The surface this binder covered was mostly one exposed helix of cofilin, an actin-binding protein, here from the Fusarium oxysporum species complex. The helix offered a hydrophobic patch toward one end and charged side chains toward the other, with a strand running alongside. All structures and changes in binding described here were predicted by computer, not measured at the bench.

Target sequence: MASSITVSPDCSTAYTQLKDDKKYTYIIYRIVGKEIVTGETSEDGQWEDLQENLHKKGPAFAVYDFGESYGHKIAFISWTPGDTTARTKMIYGSVRDTVRHSLDNFSLHINAYDAGDIDKGGVLRLLD

Starting binder, a 64-residue minibinder with two helices: SEELKKEVLEAGEELYDIEMAYQKKLDKLELKAEGEEKEKVKKISKERGKIYKKVVLPMLEILQ

In silico complex, binder last:
């Protein structure tokens, strides 16, 4: 892999829809081939729905809007669960900052490896 | 060789753990910083990501 993995323009488009238009509560991004693409979106999913999706589907980046009650604070999540291979960790780690900085305006950054790192109570306490 | 690939994977995983711990500290600083300081921290974080990528990509090539 001489060339870097790139961020597909659809990632920024979807994020703008979440951030500015309030169309989505969360977006999940995945590496497909040599691109980071928008994988899943939810218009009304809750934190628990995001947790379930992340647990089912393995390594990903995600953004979550906590809604009006939290001033529309947005979290950026880098999810590499414990059963993620070393090679996949290296790949996701190598692009994390590119993804994060291409989207920007996050109130909270979470590097998550297990259920405890995305526990709702724990995450909500970080917002306070 | 398979032995080389195994060594590279072990080193890569160790490097990943260190990088993520360092990144967590930089992310906290970026969130707390304001104005010009925030932009400087963003620049440091971006440059750190470039360095990490420069190290990791050759390792990934060995694993092919």
């Amino acid at each position: 892999m001489a060339s870097s993995i790139t961020v597909s323009p659809d990632c920024s488009t979807a994020y703008t829809q979440l951030k500015d238009d309030k169309k989505y509560t969360y977006i999940i991004y995945r590496i497909v081939g040599k691109e980071i693409v928008t994988g899943e979106t939810s218009e009304d999913g809750q934190w628990e729905d995001l947790q379930e999706n992340l647990h089912k589907k393995g390594p990903a980046f995600a953004v979550y809007d906590f809604g009006e009650s939290y001033g529309h604070k947005i979290a950026f999540i880098s999810w590499t669960p414990g059963d993620t291979t070393a090679r996949t960790k290296m790949i996701y780690g190598s692009v994390r900052d590119t993804v994060r900085h291409s989207l920007d305006n996050f109130s909270l950054h979470i590097n998550a490896y297990d259920a405890g790192d995305i526990d709702k109570g724990g995450v909500l306490r970080l917002l306070d | 060789s398979e032995e080389l690939k195994k060594e590279v994977l072990e080193a890569g995983e160790e490097l990943y753990d260190i990088e993520m711990a360092y990144q967590k500290k930089l992310d906290k600083l970026e969130l707390k910083a304001e104005g010009e300081e925030k932009e400087k921290v963003k620049k440091i974080s971006k440059e750190r990501g470039k360095i990490y990528k420069k190290v990791v990509l050759p390792m990934l090539e060995i694993l092919q």

The binder's first helix ran from Ala86 and Arg87 of the target to the strand around His109, while its second laid Val56, Met59, Leu60 and Leu63 against target Met90. Each variant was made by changing the best binder so far, the incumbent, and was then compared with it.

The first variant was p.Leu9Arg + p.Ser45Val. Binder Leu9 rested on target Ala86 and Arg87, and binder Ser45 grazed target Asp97 and Arg100. The pair ranked level with the start and was dropped. Arg9 kept only the Ala86 contact and Val45 stayed marginal, which suggested some tolerance at both sites.

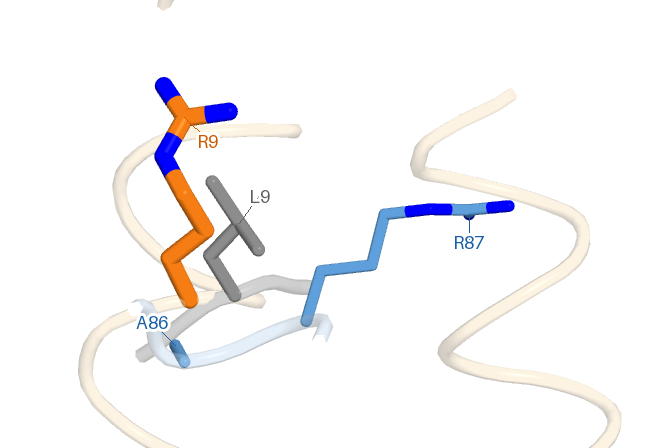
The p.Leu9Arg change beside target Ala86 and Arg87, with the old side chain gray, the new one orange and target residues blue. Throughout, dashed lines are the polar contacts of just the one model drawn; some don't hold up in repeat predictions, and the text doesn't count them.

In p.Tyr16Leu + p.Glu61Leu, the tyrosine had hydrogen-bonded to target Thr80 and lain against Thr80, Lys89 and Gly93, while the glutamate hardly reached target Ala2. This variant ranked far lower, and no reliable binding pose emerged. Loss of the broad aromatic ring seemed the likelier cause, though neither change was tested alone.

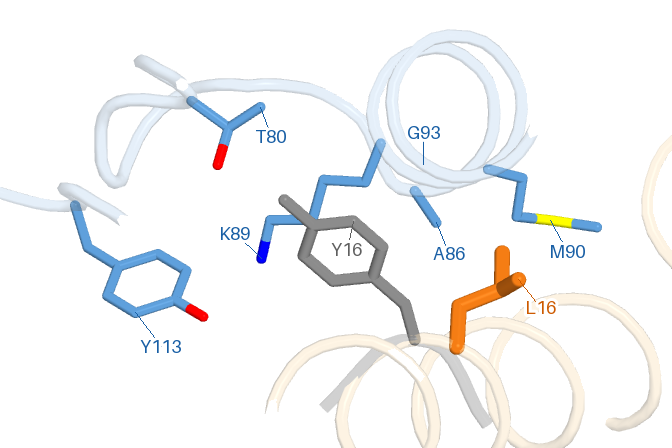
The p.Tyr16Leu change overlaid on the earlier pose, near target Thr80, Lys89 and Gly93.

Next, p.Gly49Asn added a side chain to the second helix where glycine had just skimmed target Asp97. The ranking hardly moved. Asn49 settled against Asp97, so there was apparently room for it, but the contact brought no predicted benefit.

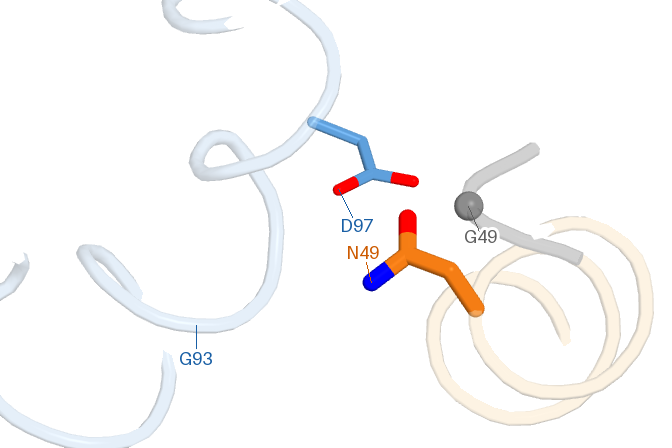
The p.Gly49Asn change with target Gly93 and Asp97.

The variant p.Tyr16Phe + p.Asp27Glu removed the hydroxyl that bonded to target Thr80 and lengthened an acid that formed salt bridges with target Arg96 and Arg100 and touched His109. It outperformed the start in silico and became the incumbent. Phe16 kept the ring's packing and added target Tyr113. Glu27 gave up Arg100 but held Arg96 and His109, reached along the target strand to Ile110, and hydrogen-bonded to the side chain and backbone of Asn111. The extra methylene plausibly supplied that reach. Elsewhere, the backbone of binder Leu63 bonded to target Arg87.

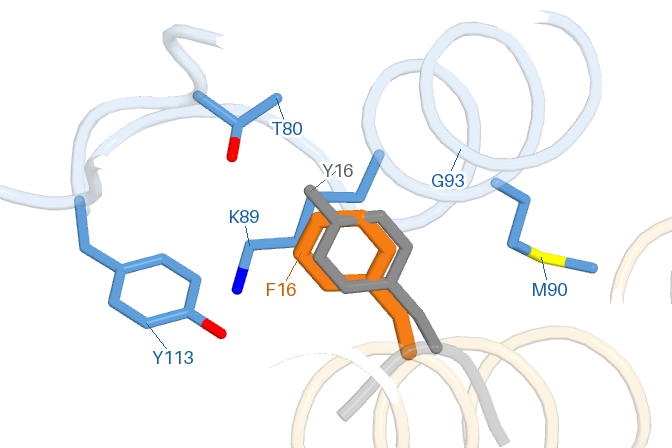
The p.Tyr16Phe change among target Thr80, Lys89, Gly93 and Tyr113.

With both carried forward, p.Ile18Gln replaced a first-helix residue that had no consistent contact with cofilin. It ranked higher and was kept. Gln18 made no lasting contact either, so the interface did not explain the gain. A polar, helix-friendly residue may simply have suited that position better.

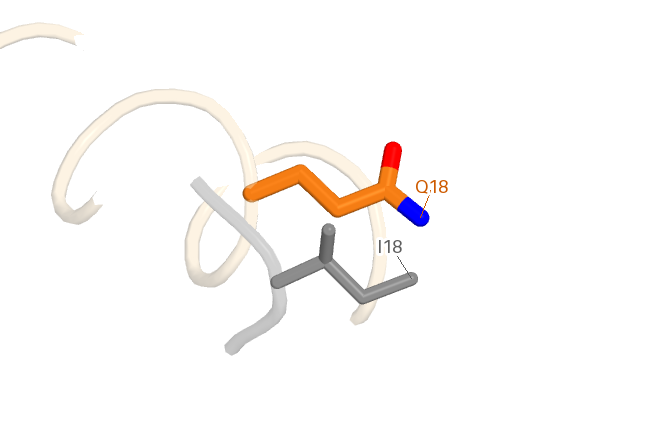
The p.Ile18Gln change, with no target residue near enough to draw.

Then came p.Lys24Arg + p.Met59Asn, at a lysine that brushed target Asn111 and a methionine that leaned on target Met90. The variant underperformed badly in silico and could not be placed with confidence. Putting a short polar amide into the hydrophobic group around Met90 was a plausible cause, although the arginine may have contributed.

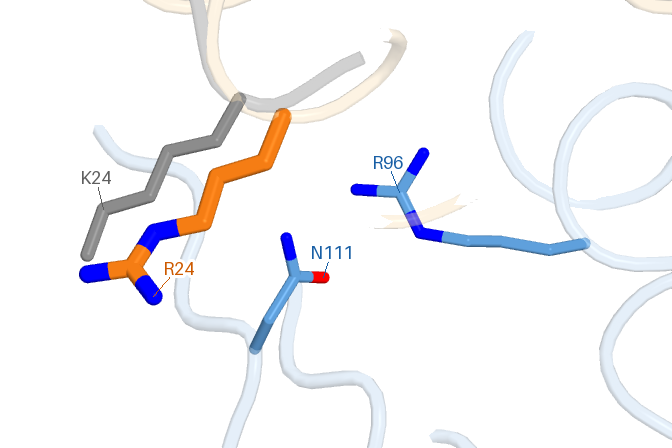
The p.Lys24Arg change overlaid on the earlier pose, near target Arg96 and Asn111.

In p.Lys24Thr + p.Gly49Lys, both original residues had made only glancing contact, with target Asn111 and Asp97 respectively. The result ranked far below the incumbent, without a dependable pose. Asparagine had fitted at binder position 49, but a long cation might have been crowded or repelled near target Arg100. Threonine could also have weakened the first helix.

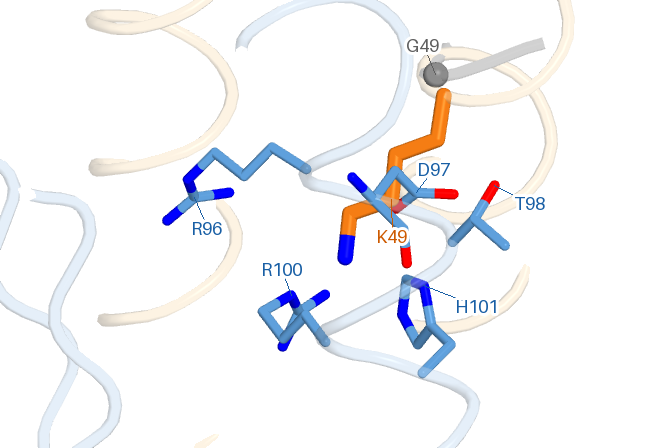
The p.Gly49Lys change overlaid on the earlier pose, near target Asp97, Arg100 and His101.

The single change p.Phe16Tyr returned the hydroxyl to the ring lying on target Thr80, Lys89 and Gly93. It ranked about even, so phenylalanine stayed. Tyr16 regained the Thr80 hydrogen bond and touched target Tyr113. The hydroxyl therefore looked dispensable, which pointed to p.Asp27Glu as the likelier source of the earlier paired gain.

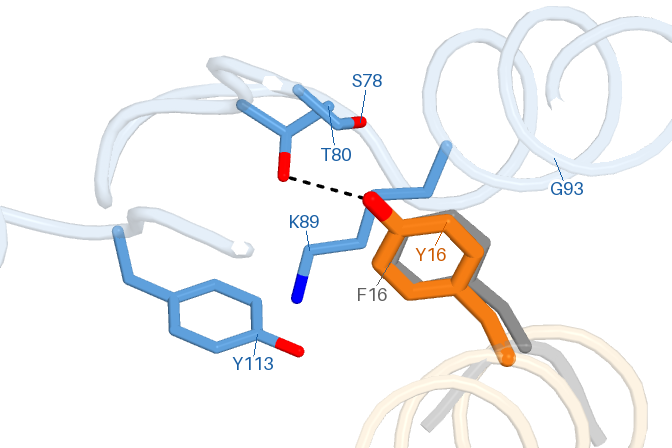
The p.Phe16Tyr change with target Thr80, Lys89, Gly93 and Tyr113.

On the second helix, p.Lys46Phe + p.Leu60Pro altered a lysine lying against target His101 and a leucine covering target Met90 and Ile91. This ranked much lower and gave no trustworthy pose. Proline lacks the backbone NH that a helix needs, so it probably distorted the segment facing Met90. The effect of the phenylalanine could not be separated out.

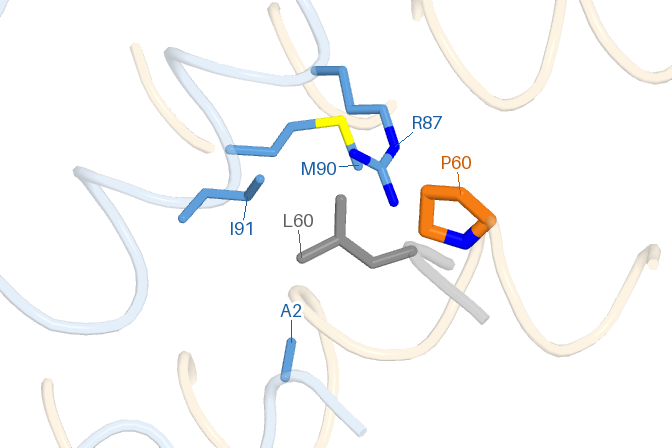
The p.Leu60Pro change overlaid on the earlier pose, near target Met90 and Ile91.

The next pair was p.Glu13Tyr + p.Met20Asp. The glutamate had touched target Ala86 and formed a salt bridge with Lys89, and the methionine had lain along target Arg96. In silico, the pair underperformed by a wide margin. Tyr13 met target Ala86 and Met90 but could not replace the salt bridge, while Asp20 paired with Arg96. Other contacts rearranged, with binder Leu9, Phe16 and Tyr52 losing target Arg87, Thr80 and Gly93 respectively. The new ion pair apparently did not make up for the disturbed packing.

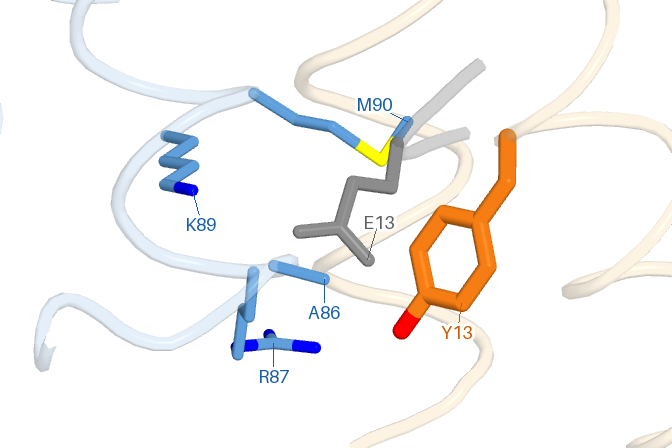
The p.Glu13Tyr change beside target Ala86, Lys89 and Met90.

With p.Lys42Glu + p.Glu61Asn, the changes fell on a lysine with no regular target partner and a glutamate at the fringe of target Met1. The variant roughly tied with the incumbent and was not kept. Glu42 stayed clear of cofilin, and Asn61 only skimmed target Met1 and Ala2. Binder Glu27 showed its contacts with target Ile110 and Asn111 again, as these came and went between models.

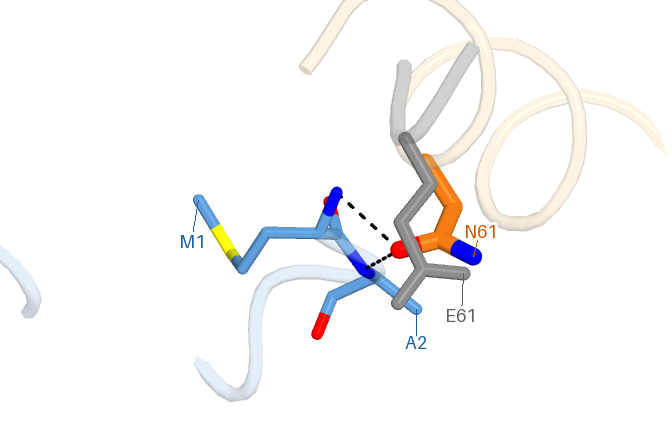
The p.Glu61Asn change near target Met1 and Ala2.

Tried alone, p.Lys42Glu reversed the charge at that same noncontacting site. The ranking was again essentially unchanged. Glu42 found no partner, although binder Lys24 met target Tyr113 and the strand contacts of binder Glu27 reappeared. Charge at position 42 seemed to matter little.

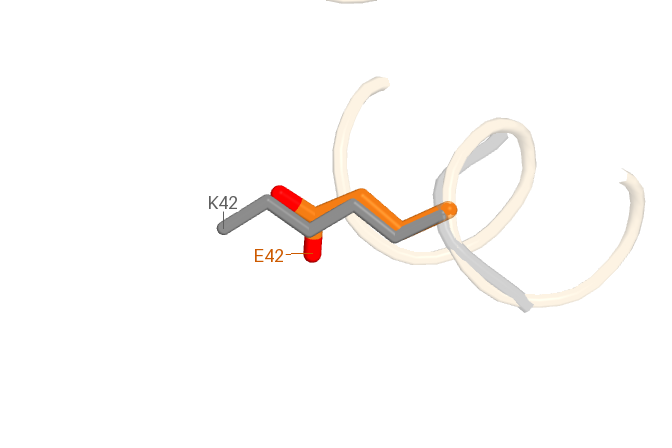
The p.Lys42Glu change, with the old binder overlaid on the new pose and no target residue in range.

In p.Leu9Pro + p.Glu27Pro, the leucine had rested on target Arg87, and the glutamate had paired with target Arg96 and touched His109. The variant fell far down the ranking, with no credible pose. Prolines at two points probably disrupted the first helix, besides removing those side chains.

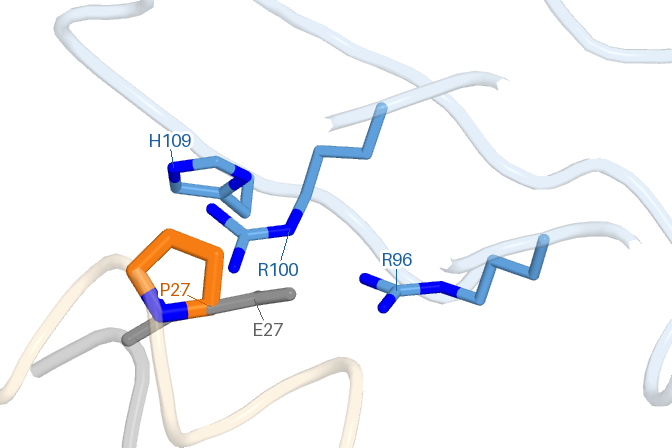
The p.Glu27Pro change overlaid on the earlier pose, near target Arg96, Arg100 and His109.

The variant p.Met20Asp + p.Glu27Val changed both the methionine lying on target Arg96 and the glutamate paired with it. It ranked lower. Asp20 took over the salt bridge and hydrogen-bonded to target Asn111 and Tyr113, while Val27 kept only target His109. Binder Phe16 lost target Thr80, and binder Glu19 came close to the like-charged target Asp97. Both Asp20 variants thus lost ground despite new polar contacts, perhaps because stripping water from a carboxylate is costly, though each carried a second change.

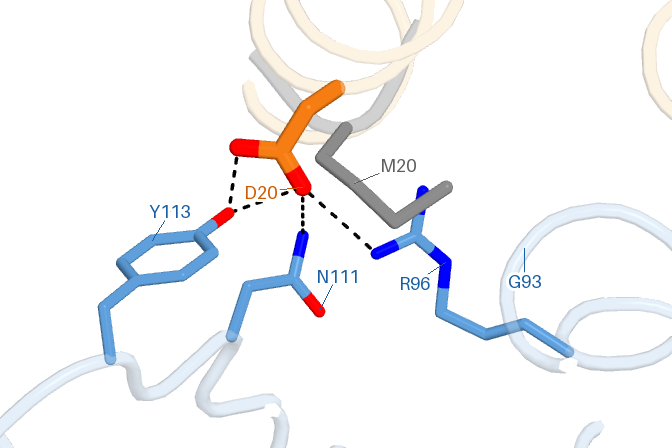
The p.Met20Asp change among target Arg96, Asn111 and Tyr113.

Back on the second helix, p.Lys46His + p.Tyr52Phe replaced the lysine against target His101 and the ring over target Gly93 and Ser94. This outperformed the incumbent in silico, and both changes were carried forward. His46 kept His101 and added packing and a hydrogen bond with target Asp97, while Phe52 held the same contacts as tyrosine. Binder Lys24 also met target Tyr113, and binder Glu27 engaged the strand. The new bond or the less polar ring could have helped, but neither was isolated.

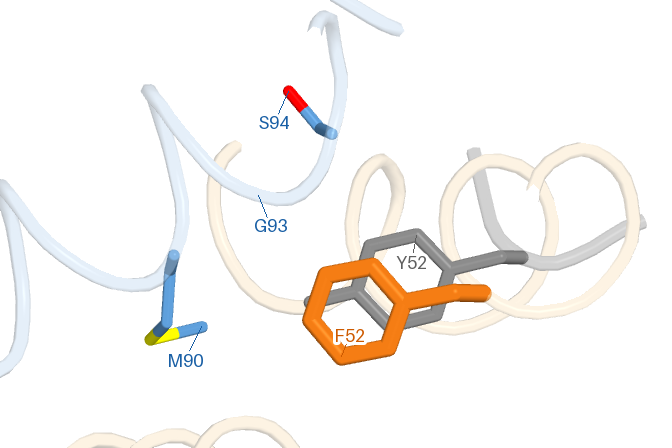
The p.Tyr52Phe change beside target Met90, Gly93 and Ser94.

Next was p.Met20Val + p.Lys24Ala. In the new incumbent both original residues lay against target Asn111 and Tyr113, with the methionine also on target Arg96 and the lysine forming a salt bridge to target Asp117. The pair ranked far lower, and its placement was uncertain. The shorter side chains probably could not span the gap to this part of cofilin.

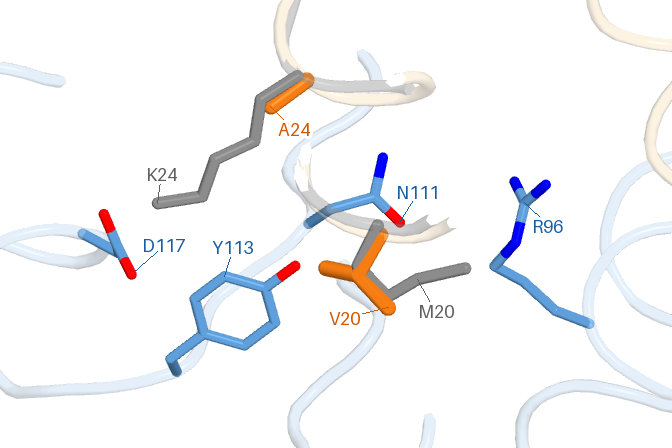
The p.Met20Val + p.Lys24Ala changes overlaid on the earlier pose, near target Arg96, Asn111, Tyr113 and Asp117.

In p.Gln23Asn + p.Gly49Ala, the glutamine had lightly touched target Arg96 and Asn111, and the glycine target Asp97. The variant underperformed in silico. Asn23 stayed peripheral and Ala49 met Asp97, but binder Glu13, Met20 and His46 lost packing against target Lys89, Arg96 and Asp97 respectively. Since the larger asparagine had been tolerated at position 49, size alone was a poor explanation. Competition with the newer His46, or the shortening at position 23, remained possible.

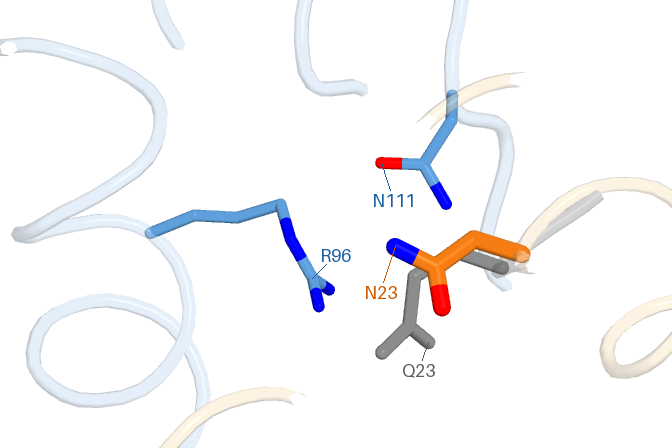
The p.Gln23Asn change near target Arg96 and Asn111.

The change p.Leu15Lys put a charge on a first-helix site without persistent target contact. It ranked far below the incumbent. Lys15 also stayed off the target, yet binder Lys24 lost target Tyr113, and binder Glu27 lost its packing on target Ile110 and Asn111. Direct contacts at position 15 gave no explanation, but the leucine may have helped hold the binder's helices together.

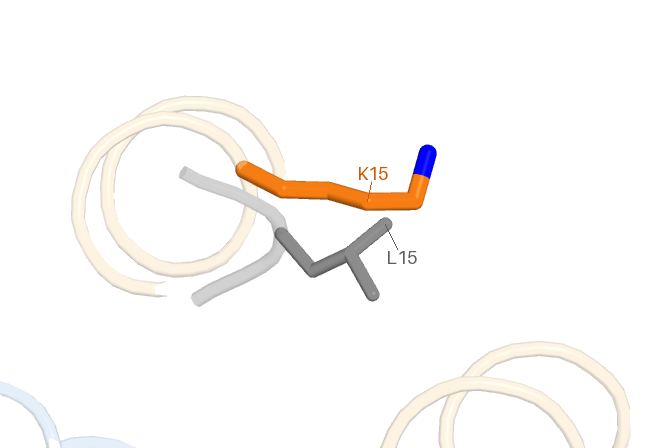
The p.Leu15Lys change, with no target residue close enough to show.

In p.Lys24Asp + p.Leu57Ile, the lysine had engaged target Asn111, Tyr113 and Asp117, and the leucine had touched target Ala2. The variant ranked lower, and its pose shifted. Asp24 paired with target Arg96 and bonded to Asn111, while Ile57 moved onto target Ile5. Binder Leu9 left target Ala86 and Arg87, and binder Phe16 left target Thr80. The charge reversal may have drawn the helix out of register, though the isoleucine could have shared the blame.

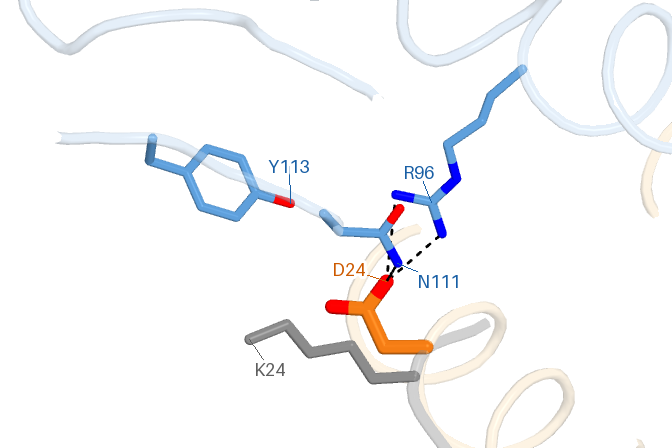
The p.Lys24Asp change near target Arg96, Asn111 and Tyr113, with the old binder overlaid on the new pose.

The best design overall was p.Tyr16Phe + p.Ile18Gln + p.Asp27Glu + p.Lys46His + p.Tyr52Phe. It ranked far higher than the start, and its interface was predicted with confidence.

Final sequence: SEELKKEVLEAGEELFDQEMAYQKKLEKLELKAEGEEKEKVKKISHERGKIFKKVVLPMLEILQ

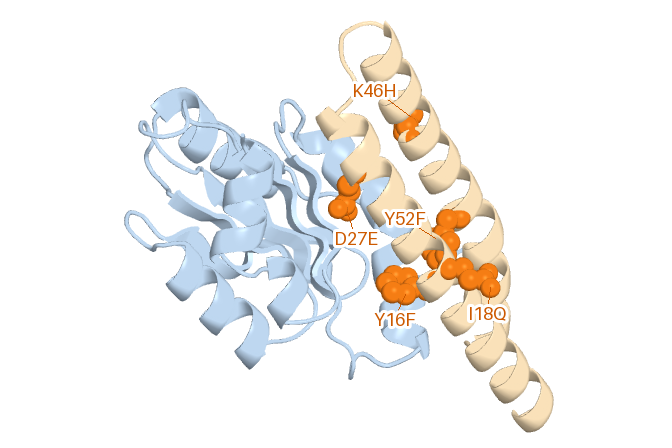
The whole final complex, with the target pale blue, the binder pale orange and side chains that differ from the start as orange spheres.

Against this cofilin surface, the predictions favored hydrophobic cover for target Met90 and its neighbors, supplied by binder Val56, Met59, Leu60 and Leu63. They also favored aromatic rings at binder positions 16 and 52, over the space left by target Gly93. Phenylalanine and tyrosine served about equally at 16.

Around that core, the favored binder reached its partners with long side chains: Glu13 to target Lys89, Met20 to target Arg96 and Tyr113, Lys24 to target Asp117, and Glu27 to the target strand at Asn111. Binder Glu30 paired with target Arg100, and binder His46 linked target Asp97 and His101. Most of these preferences rested on modelled contacts or paired changes, whereas single changes showed that two sites off the interface mattered, with leucine preferred over lysine at 15 and glutamine over isoleucine at 18.

The predictions disfavored variants with proline in either helix, leucine at 16, a short polar residue at 59, lysine at 49, or replacements for Met20 or Lys24. A new salt bridge was no assurance of better predicted binding when the surrounding packing was lost.